# Fitting an antibody to a ferredoxin-type surface

How can one binding site satisfy charged side chains, exposed backbone and small nonpolar patches all at once? Burying nonpolar surface is favorable, but polar groups stripped of water need new partners. This is the problem posed by the target, a 4Fe-4S ferredoxin-type domain-containing protein from Bacillota.

Target sequence: MKLKIDLSQQCVGCRQCEATCSVVHSGAFSPWLSRVHIARNESTLECTPIICRHCKKALCAAACPVGAIQMSDAGALVVDPAVCIGCKACVEACPFHAMHFNEDDDCAFKCDLCGGKPQCALVCPAHVLVCEE

Starting antibody Fv: VH: DVQLQESGPSLVKPSQTLSLTCSVTGDYDTDDDWSWIRKFPGNRLEYMGYVYEGEVIRYNPSLKSRISITRDTSKNQYYLDLNSVTTEDTATYYCANPEGDYWGQGTLVTVSA VL: DIVLTQSPATLSVTPGNSVSLSCRASQSVYRLLHWYQQKSHESPRLLIKYASTLESGIPSRFSGSGSGTDFTLSINSVETEDFGMYFCQQLSVQGSTFGGGTKLEIK

Predicted structure:
Amino acid sequence: MKLKIDLSQQCVGCRQCEATCSVVHSGAFSPWLSRVHIARNESTLECTPIICRHCKKALCAAACPVGAIQMSDAGALVVDPAVCIGCKACVEACPFHAMHFNEDDDCAFKCDLCGGKPQCALVCPAHVLVCEE
Amino acid sequence: DVQLQESGPSLVKPSQTLSLTCSVTGDYDTDDDWSWIRKFPGNRLEYMGYVYEGEVIRYNPSLKSRISITRDTSKNQYYLDLNSVTTEDTATYYCANPEGDYWGQGTLVTVSA
Amino acid sequence: DIVLTQSPATLSVTPGNSVSLSCRASQSVYRLLHWYQQKSHESPRLLIKYASTLESGIPSRFSGSGSGTDFTLSINSVETEDFGMYFCQQLSVQGSTFGGGTKLEIK
């Protein structure tokens, strides 16, 4: 299971992926709680989804002093909120800017592939976000 | 174990392009990333480009327009090209992984007329 | 850029004594800091990763501590093989940088 960006397609910047991700995980539309974000280059107007790549040699997991970031059965690296101590080292370690922090919960959070059914890929109208088996 | 060996010219003239190759042998994963670091005569180390997950994440801004880091994983070879060199580019050049636990032996490149 | 300042620049020590080397960052790098040893004509050797984790195969007389901006490499009972240069490296996504090094030499 892999969530990917289809580079042959062009993101239209609709942000439906952000809305869906935040609603699925937090119950409300909250852009800062989305685990996918659309980056727009203001000079070219090009839009690009920013997503976690669930790296083989994950720097976020290596930076975590307490082992809070582990591989799930769905093949996603996930943060265990009961273990996370709020140190933000993982946020600073991710070169793709796909590790996020919730100041209210004092906890890092990231894409978990929605347990194996990435909802952002289902709603992407331009088919830029795709799920591959 | 992984072994890294840098190769290329030891002497390059100003304004030319410095081209180096890092050859990787041993028990490596073809998904591994290899970056370039250099050490100047005054013992200053400089990270030239950060490669991670098969991408150049960031070139050092001081080198941005002059540097290219590429690879041919089918040959287990990783390349550095540095254009328009000056005597200030004289350094020992290393290839290394982002984690920092594997380094090549280094190759001294002198830039002089 | 995040500047790493290592002090002292040179540290002279009699074998058997213990030493501490300092690395200070211009802004927080959390625990994203590595320590390396480099002897003459050798490649850098990773000693400590993520501020405090000892790399496999490194003697236990080496230890690291600190977080944020202030970091320390400690060597208990320095041995003659420990003389050489020591560098810190920060691993921030803003761009990795190295400290200027501390030379550890025989007194």
């Amino acid at each position: 299971m892999k969530l990917k960006i289809d580079l042959s397609q062009q993101c239209v910047g609709c942000r439906q992926c952000e809305a869906t991700c935040s609603v699925v995980h937090s119950g409300a539309f909250s852009p800062w709680l989305s685990r996918v974000h659309i980056a727009r280059n203001e000079s070219t107007l090009e839009c690009t989804p920013i997503i976690c790549r669930h790296c083989k040699k994950a720097l976020c997991a290596a930076a975590c002093p307490v082992g809070a970031i582990q591989m799930s059965d769905a093949g996603a690296l996930v943060v265990d909120p009961a273990v996370c101590i709020g140190c933000k080292a993982c946020v600073e370690a991710c070169p793709f800017h796909a590790m996020h922090f919730n100041e209210d919960d004092d906890c890092a959070f990231k894409c978990d592939l929605c347990g194996g059914k990435p909802q952002c890929a289902l709603v992407c109208p331009a088919h830029v976000l795709v799920c591959e088996e | 174990d992984v072994q890294l060996q840098e190769s290329g010219p030891s002497l390059v003239k100003p304004s030319q392009t410095l081209s180096l190759t890092c050859s990787v042998t041993g028990d490596y994963d073809t998904d591994d990333d290899w970056s370039w670091i250099r050490k100047f005569p005054g013992n200053r180390l400089e990270y030239m480009g950060y490669v991670y997950e098969g991408e150049v994440i960031r070139y050092n801004p001081s080198l941005k327009s002059r540097i290219s880091i590429t690879r041919d994983t089918s040959k287990n070879q990783y390349y550095l090209d540095l254009n328009s060199v000056t005597t200030e580019d004289t350094a020992t050049y290393y290839c290394a992984n982002p984690e920092g636990d594997y380094w090549g032996q280094g190759t001294l490149v002198t830039v002089s007329a | 850029d995040i500047v790493l300042t290592q002090s002292p620049a040179t540290l002279s020590v009699t074998p058997g004594n213990s030493v501490s080397l300092s690395c200070r960052a211009s802004q927080s790098v959390y625990r994203l800091l590595h320590w390396y040893q480099q002897k003459s004509h050798e490649s850098p050797r990773l000693l400590i990763k993520y501020a405090s984790t000892l790399e496999s195969g490194i003697p236990s007389r080496f230890s690291g501590s600190g977080s944020g901006t202030d970091f320390t490499l400690s060597i208990n009972s320095v041995e003659t093989e420990d003389f050489g240069m020591y560098f810190c490296q920060q691993l921030s996504v803003q761009g990795s940088t190295f400290g200027g090094g501390t030379k550890l030499e025989i007194k």

Binder residues are marked HC (heavy chain) or LC (light chain), and unmarked residues belong to the target. Numbering is sequential along each chain and follows no antibody scheme. Each design is made from the best one so far, called the parent, and compared with it. All structures and binding effects here come from computation, not measurement.

## 1. LC L32F

How does LC L32F change binding to the target?

It sharply erodes predicted binding, so the parent stays. The leucine, in CDR-L1, rests against E92 and A93 on a target helix. With phenylalanine, the binder cannot be placed reliably on the target. The larger, rigid ring may not fit the available space.

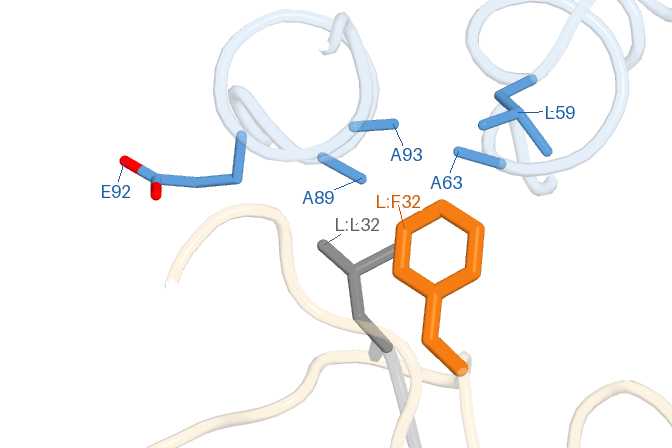
LC L32F near L59, A63, A89, E92 and A93, with the old side chain gray, the new one orange and target residues blue. Only one of the repeated predictions is pictured each time, with dashes for its possible hydrogen bonds; the description keeps to bonds found in a majority of the models.

## 2. HC D31E

Does HC D31E leave binding intact?

Yes, and it is predicted to improve it, making this design the parent. The CDR-H1 aspartate only grazes K56. Glutamate carries the same charge one methylene farther out but forms no lasting target contact, so the contacts do not explain the gain.

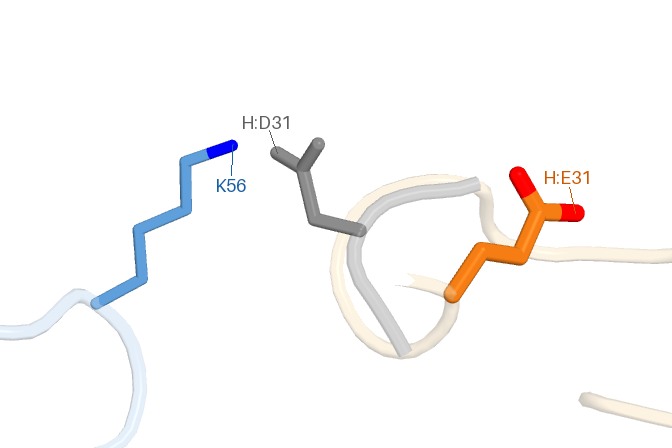
HC D31E and target residue K56.

## 3. LC L32S

Does the LC L32S design retain less affinity than the parent?

Yes, it is predicted to retain far less, and leucine is kept. Where leucine lies against E92 and A93, serine offers little nonpolar surface, and no dependable binding arrangement emerges. Together with the phenylalanine result, this suggests a need for a hydrophobic side chain of moderate size.

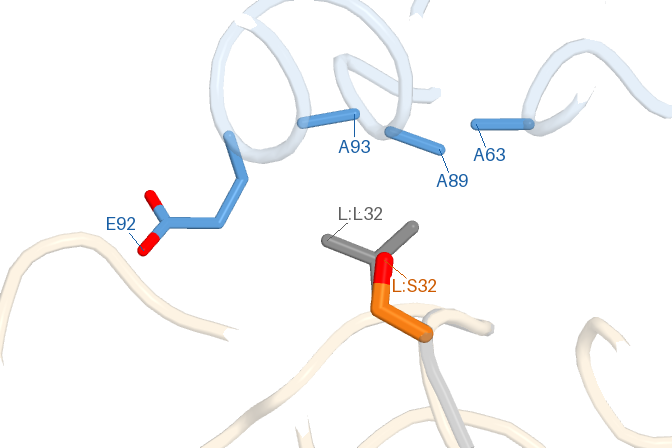
LC L32S overlaid on the parent's pose, with A63, A89, E92 and A93.

## 4. LC S92V

Were the binder to carry LC S92V, how would it fare?

It is expected to bind worse than the parent, which is retained. The CDR-L3 serine sits against target E92 and hydrogen-bonds to it, whereas valine has no hydroxyl and hardly meets that residue.

LC V93 also loses its packing and backbone hydrogen bond with E92, and LC Y30 loses contact with K88. The serine may therefore help seat its neighbors.

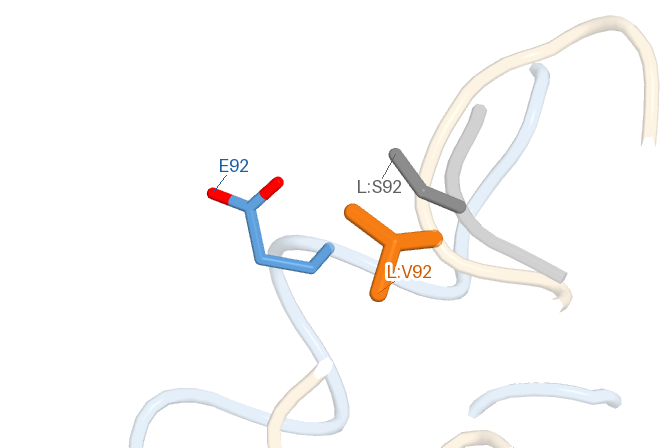
LC S92V and target residue E92.

## 5. LC Y50R

True or false: with LC Y50R, the binder no longer binds as well as the parent.

True; predicted binding is much weaker, and the mutation is dropped. The CDR-L2 tyrosine covers A62 and A63, while the arginine design yields no trustworthy model of the complex. These helical alanines offer only methyl side chains, probably poor company for a charged group.

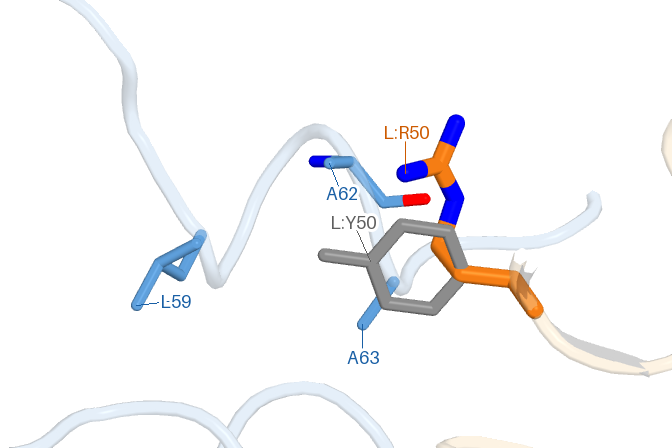
LC Y50R overlaid on the parent's pose, with L59, A62 and A63.

## 6. LC Y50N

Suppose LC Y50N is introduced. What happens to binding?

Computed binding falls steeply, so tyrosine stays. Again, a parent that packs against A62 and A63 gives way to a design with no well-defined placement. Asparagine is neutral, so charge alone cannot explain both results. Loss of nonpolar cover for the alanines plausibly can.

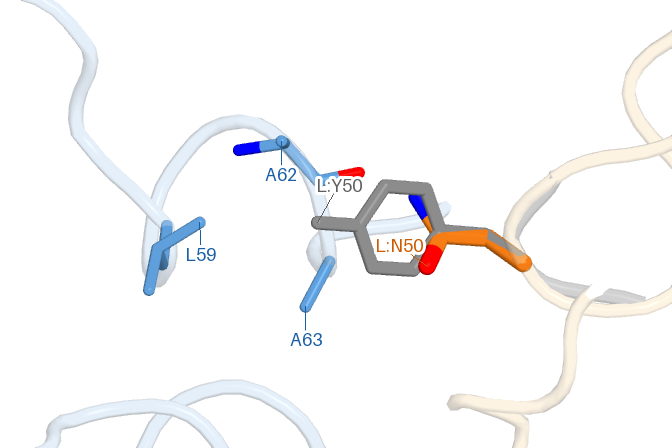
LC Y50N superimposed on the parent's pose, with L59, A62 and A63.

## 7. HC P98Y

What does HC P98Y do to binding?

It boosts predicted binding and joins HC D31E in the parent. The CDR-H3 proline has no consistent target contact, but tyrosine reaches L59 and P95. Covering these nonpolar side chains is a plausible source of the gain.

Other contacts rearrange and may contribute. HC E31 now lies against C55 and K56 and hydrogen-bonds to the K56 backbone. Meanwhile, HC D32 loses a salt bridge with K56, and HC Y52 gives up its C55 contact and its hydrogen bond to the K57 backbone.

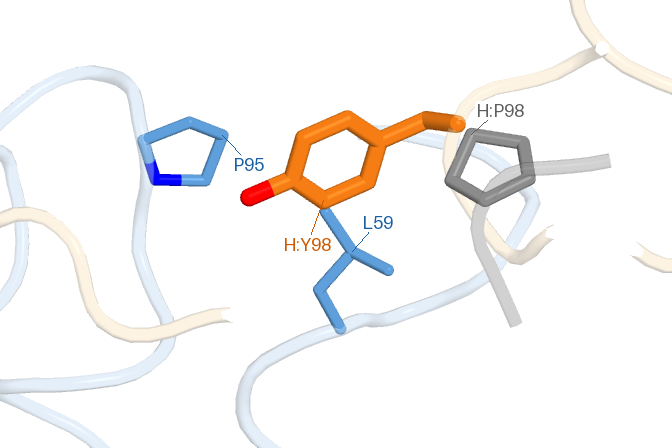
HC P98Y with target residues L59 and P95.

## 8. HC I57Y

Is binding preserved with HC I57Y?

No, modelled binding is badly impaired, and the parent stands. The CDR-H2 isoleucine nestles against P95 and F96 in a target loop, whereas tyrosine finds no stable contact. Its longer ring may not fit where a compact, branched side chain does.

HC Y52 picks up P95, and HC E53 picks up C55 and F96, but these gains evidently fall short. HC E31 also loses its C55 contact and its hydrogen bonds to the backbone of K56 and K57.

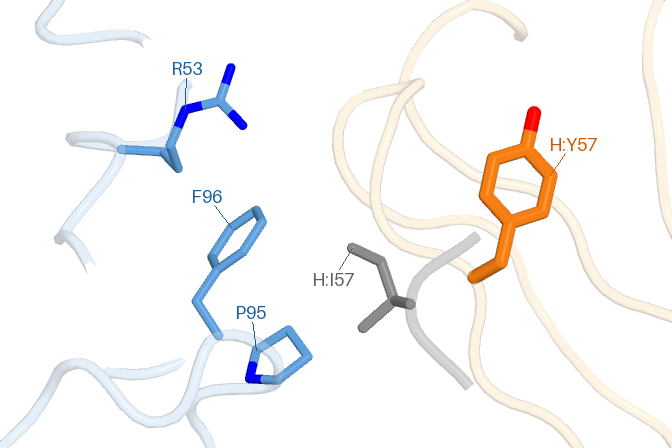
HC I57Y with target residues R53, P95 and F96.

## 9. LC V93N

Does LC V93N leave the binder with less affinity than the parent?

No, it is predicted to hold more, and the mutation is carried forward. The CDR-L3 valine touches E92, C94, P95 and H97 and makes a backbone-to-backbone hydrogen bond with E92. Asparagine keeps all of this except the P95 contact. It adds hydrogen bonds to H97 and to the backbone of V91, E92 and C94, so its amide likely helps by satisfying polar groups that valine can only cover.

Elsewhere, HC D29 gains a salt bridge with K56, and HC Y52 recovers C55 and the K57 backbone. HC E31 loses its packing against C55 and K56 and its bond to the K56 backbone.

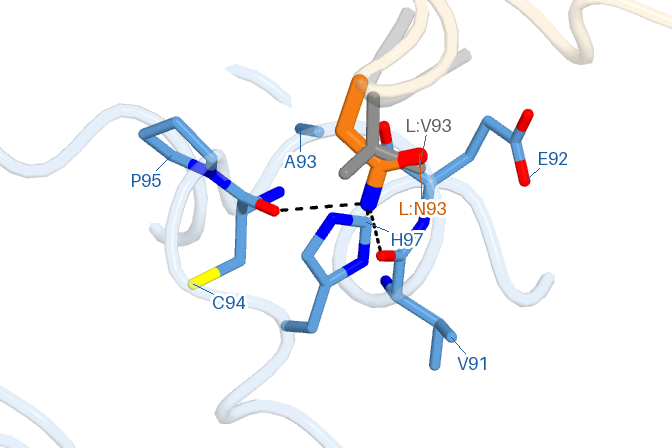
LC V93N with target residues V91, E92, A93, C94, P95 and H97.

## 10. LC S92N

How would a binder carrying LC S92N compare with the parent?

Its predicted binding is worse, so serine remains. Asparagine still hydrogen-bonds to target E92 but lacks serine's packing against it, and LC Q94 loses its own hydrogen bond to that glutamate. Read alongside the valine result, this suggests that both small size and hydrogen bonding matter here.

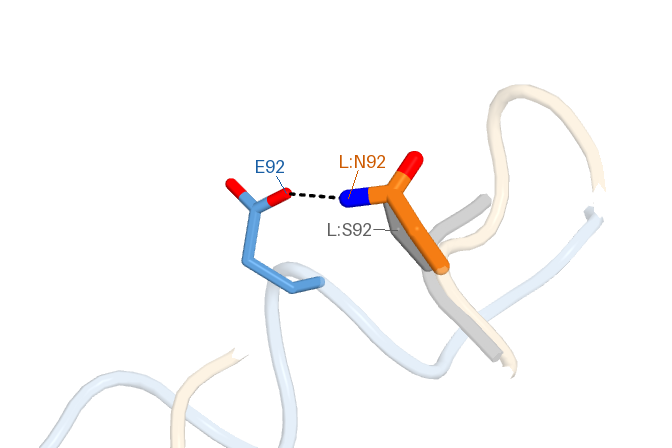
LC S92N and target residue E92.

## 11. HC Y98L

True or false: HC Y98L makes the binder a weaker partner than the parent.

False; it is predicted to bind about as well, and the parent keeps its tyrosine. In the current parent, that ring contacts only L59. Leucine does the same, although neighboring HC E99 loses its L59 contact. Nonpolar reach toward L59 seems more important than aromaticity.

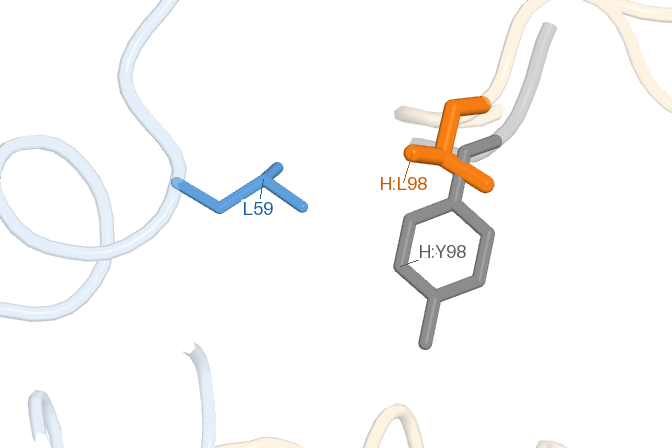
HC Y98L and target residue L59.

## 12. HC E55D

If HC E55D is introduced, what becomes of binding?

Computed binding stays roughly level, and the parent is unchanged. The CDR-H2 glutamate forms a salt bridge with R53 and leans on F96. The shorter aspartate keeps only the salt bridge, suggesting that the charge pairing matters more than the extra packing.

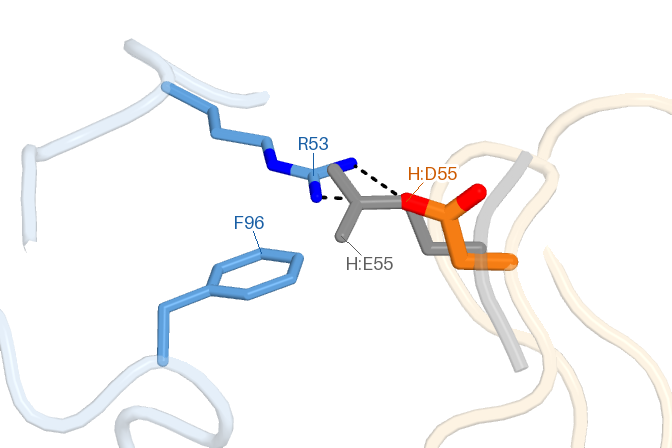
HC E55D with target residues R53 and F96.

## 13. LC Y50I

What effect does LC Y50I have on binding?

It leaves predicted binding about as it is, and is not adopted. Tyrosine covers A62 and A63, while isoleucine covers L59 and A62 as the binder shifts on the target. HC E31 regains its packing against C55 and K56 and its bond to the K56 backbone. HC D29 loses its K56 salt bridge, and HC Y52 lets go of C55 and the K57 backbone.

Isoleucine is tolerated where arginine and asparagine are not, which points to hydrophobicity as the requirement. Those two mutations come from an earlier parent, however, so the comparison is imperfect.

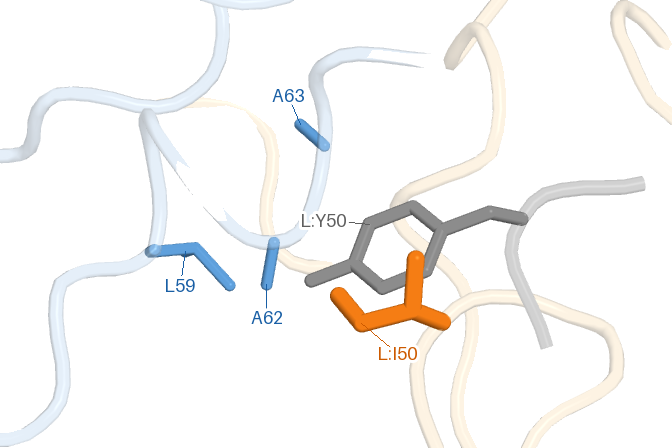
LC Y50I with target residues L59, A62 and A63.

## 14. HC D32L

Does binding hold up with HC D32L?

Yes, predicted binding is essentially untouched, and the parent is kept. The CDR-H1 aspartate rests against K57 and forms a salt bridge with it. Leucine makes no persistent target contact, while LC R31 gains packing against A63. The salt bridge may be worth little overall, since pairing charges also costs them some hydration.

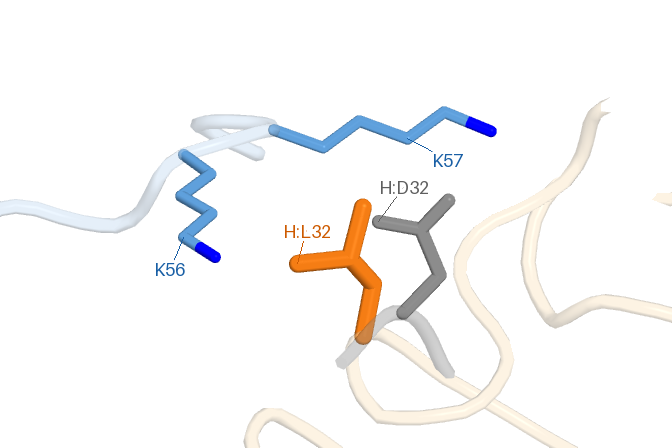
HC D32L with target residues K56 and K57.

## The resulting binder and its lessons

The best design combines HC D31E/P98Y with LC V93N. It is predicted to bind far better than the starting Fv, and its interface is modelled with confidence.

Final sequence: VH: DVQLQESGPSLVKPSQTLSLTCSVTGDYDTEDDWSWIRKFPGNRLEYMGYVYEGEVIRYNPSLKSRISITRDTSKNQYYLDLNSVTTEDTATYYCANYEGDYWGQGTLVTVSA VL: DIVLTQSPATLSVTPGNSVSLSCRASQSVYRLLHWYQQKSHESPRLLIKYASTLESGIPSRFSGSGSGTDFTLSINSVETEDFGMYFCQQLSNQGSTFGGGTKLEIK

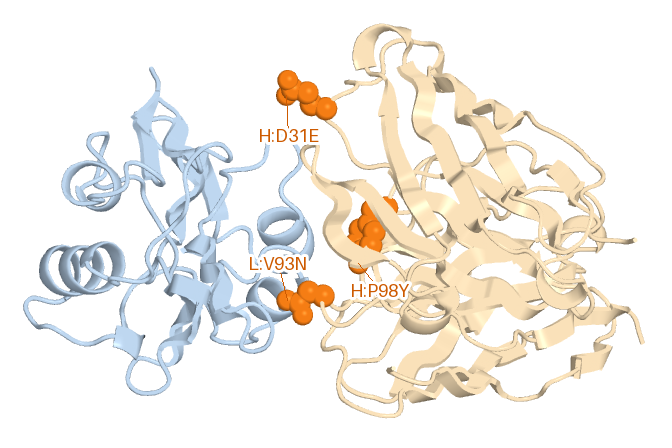
The whole final complex, with the target pale blue, the binder pale orange and the side chains of HC D31E/P98Y and LC V93N as orange spheres.

Across the target's nonpolar patches, the predictions favor hydrophobic side chains of suitable size. That means leucine at LC 32 against E92 and A93, isoleucine at HC 57 against F96, tyrosine or isoleucine at LC 50 near A62, and tyrosine or leucine at HC 98 against L59. HC Y52, HC E53, LC Y30 and LC R31 also line the modelled interface, though no mutation tests them.

Around target E92, the predictions favor compact hydrogen-bonding groups: serine at LC 92, supported by LC Q94, and asparagine at LC 93 to engage the exposed backbone and H97. Acidic residues at HC 29, 31, 32 and 55 face the basic loop bearing R53, K56 and K57. This region appears more forgiving, since either acid serves at HC 55 and the charge at HC 32 is dispensable.

The predictions argue against aromatic bulk at LC 32 or HC 57, a small polar residue at LC 32, strongly polar or charged residues at LC 50, and larger replacements for the serine at LC 92.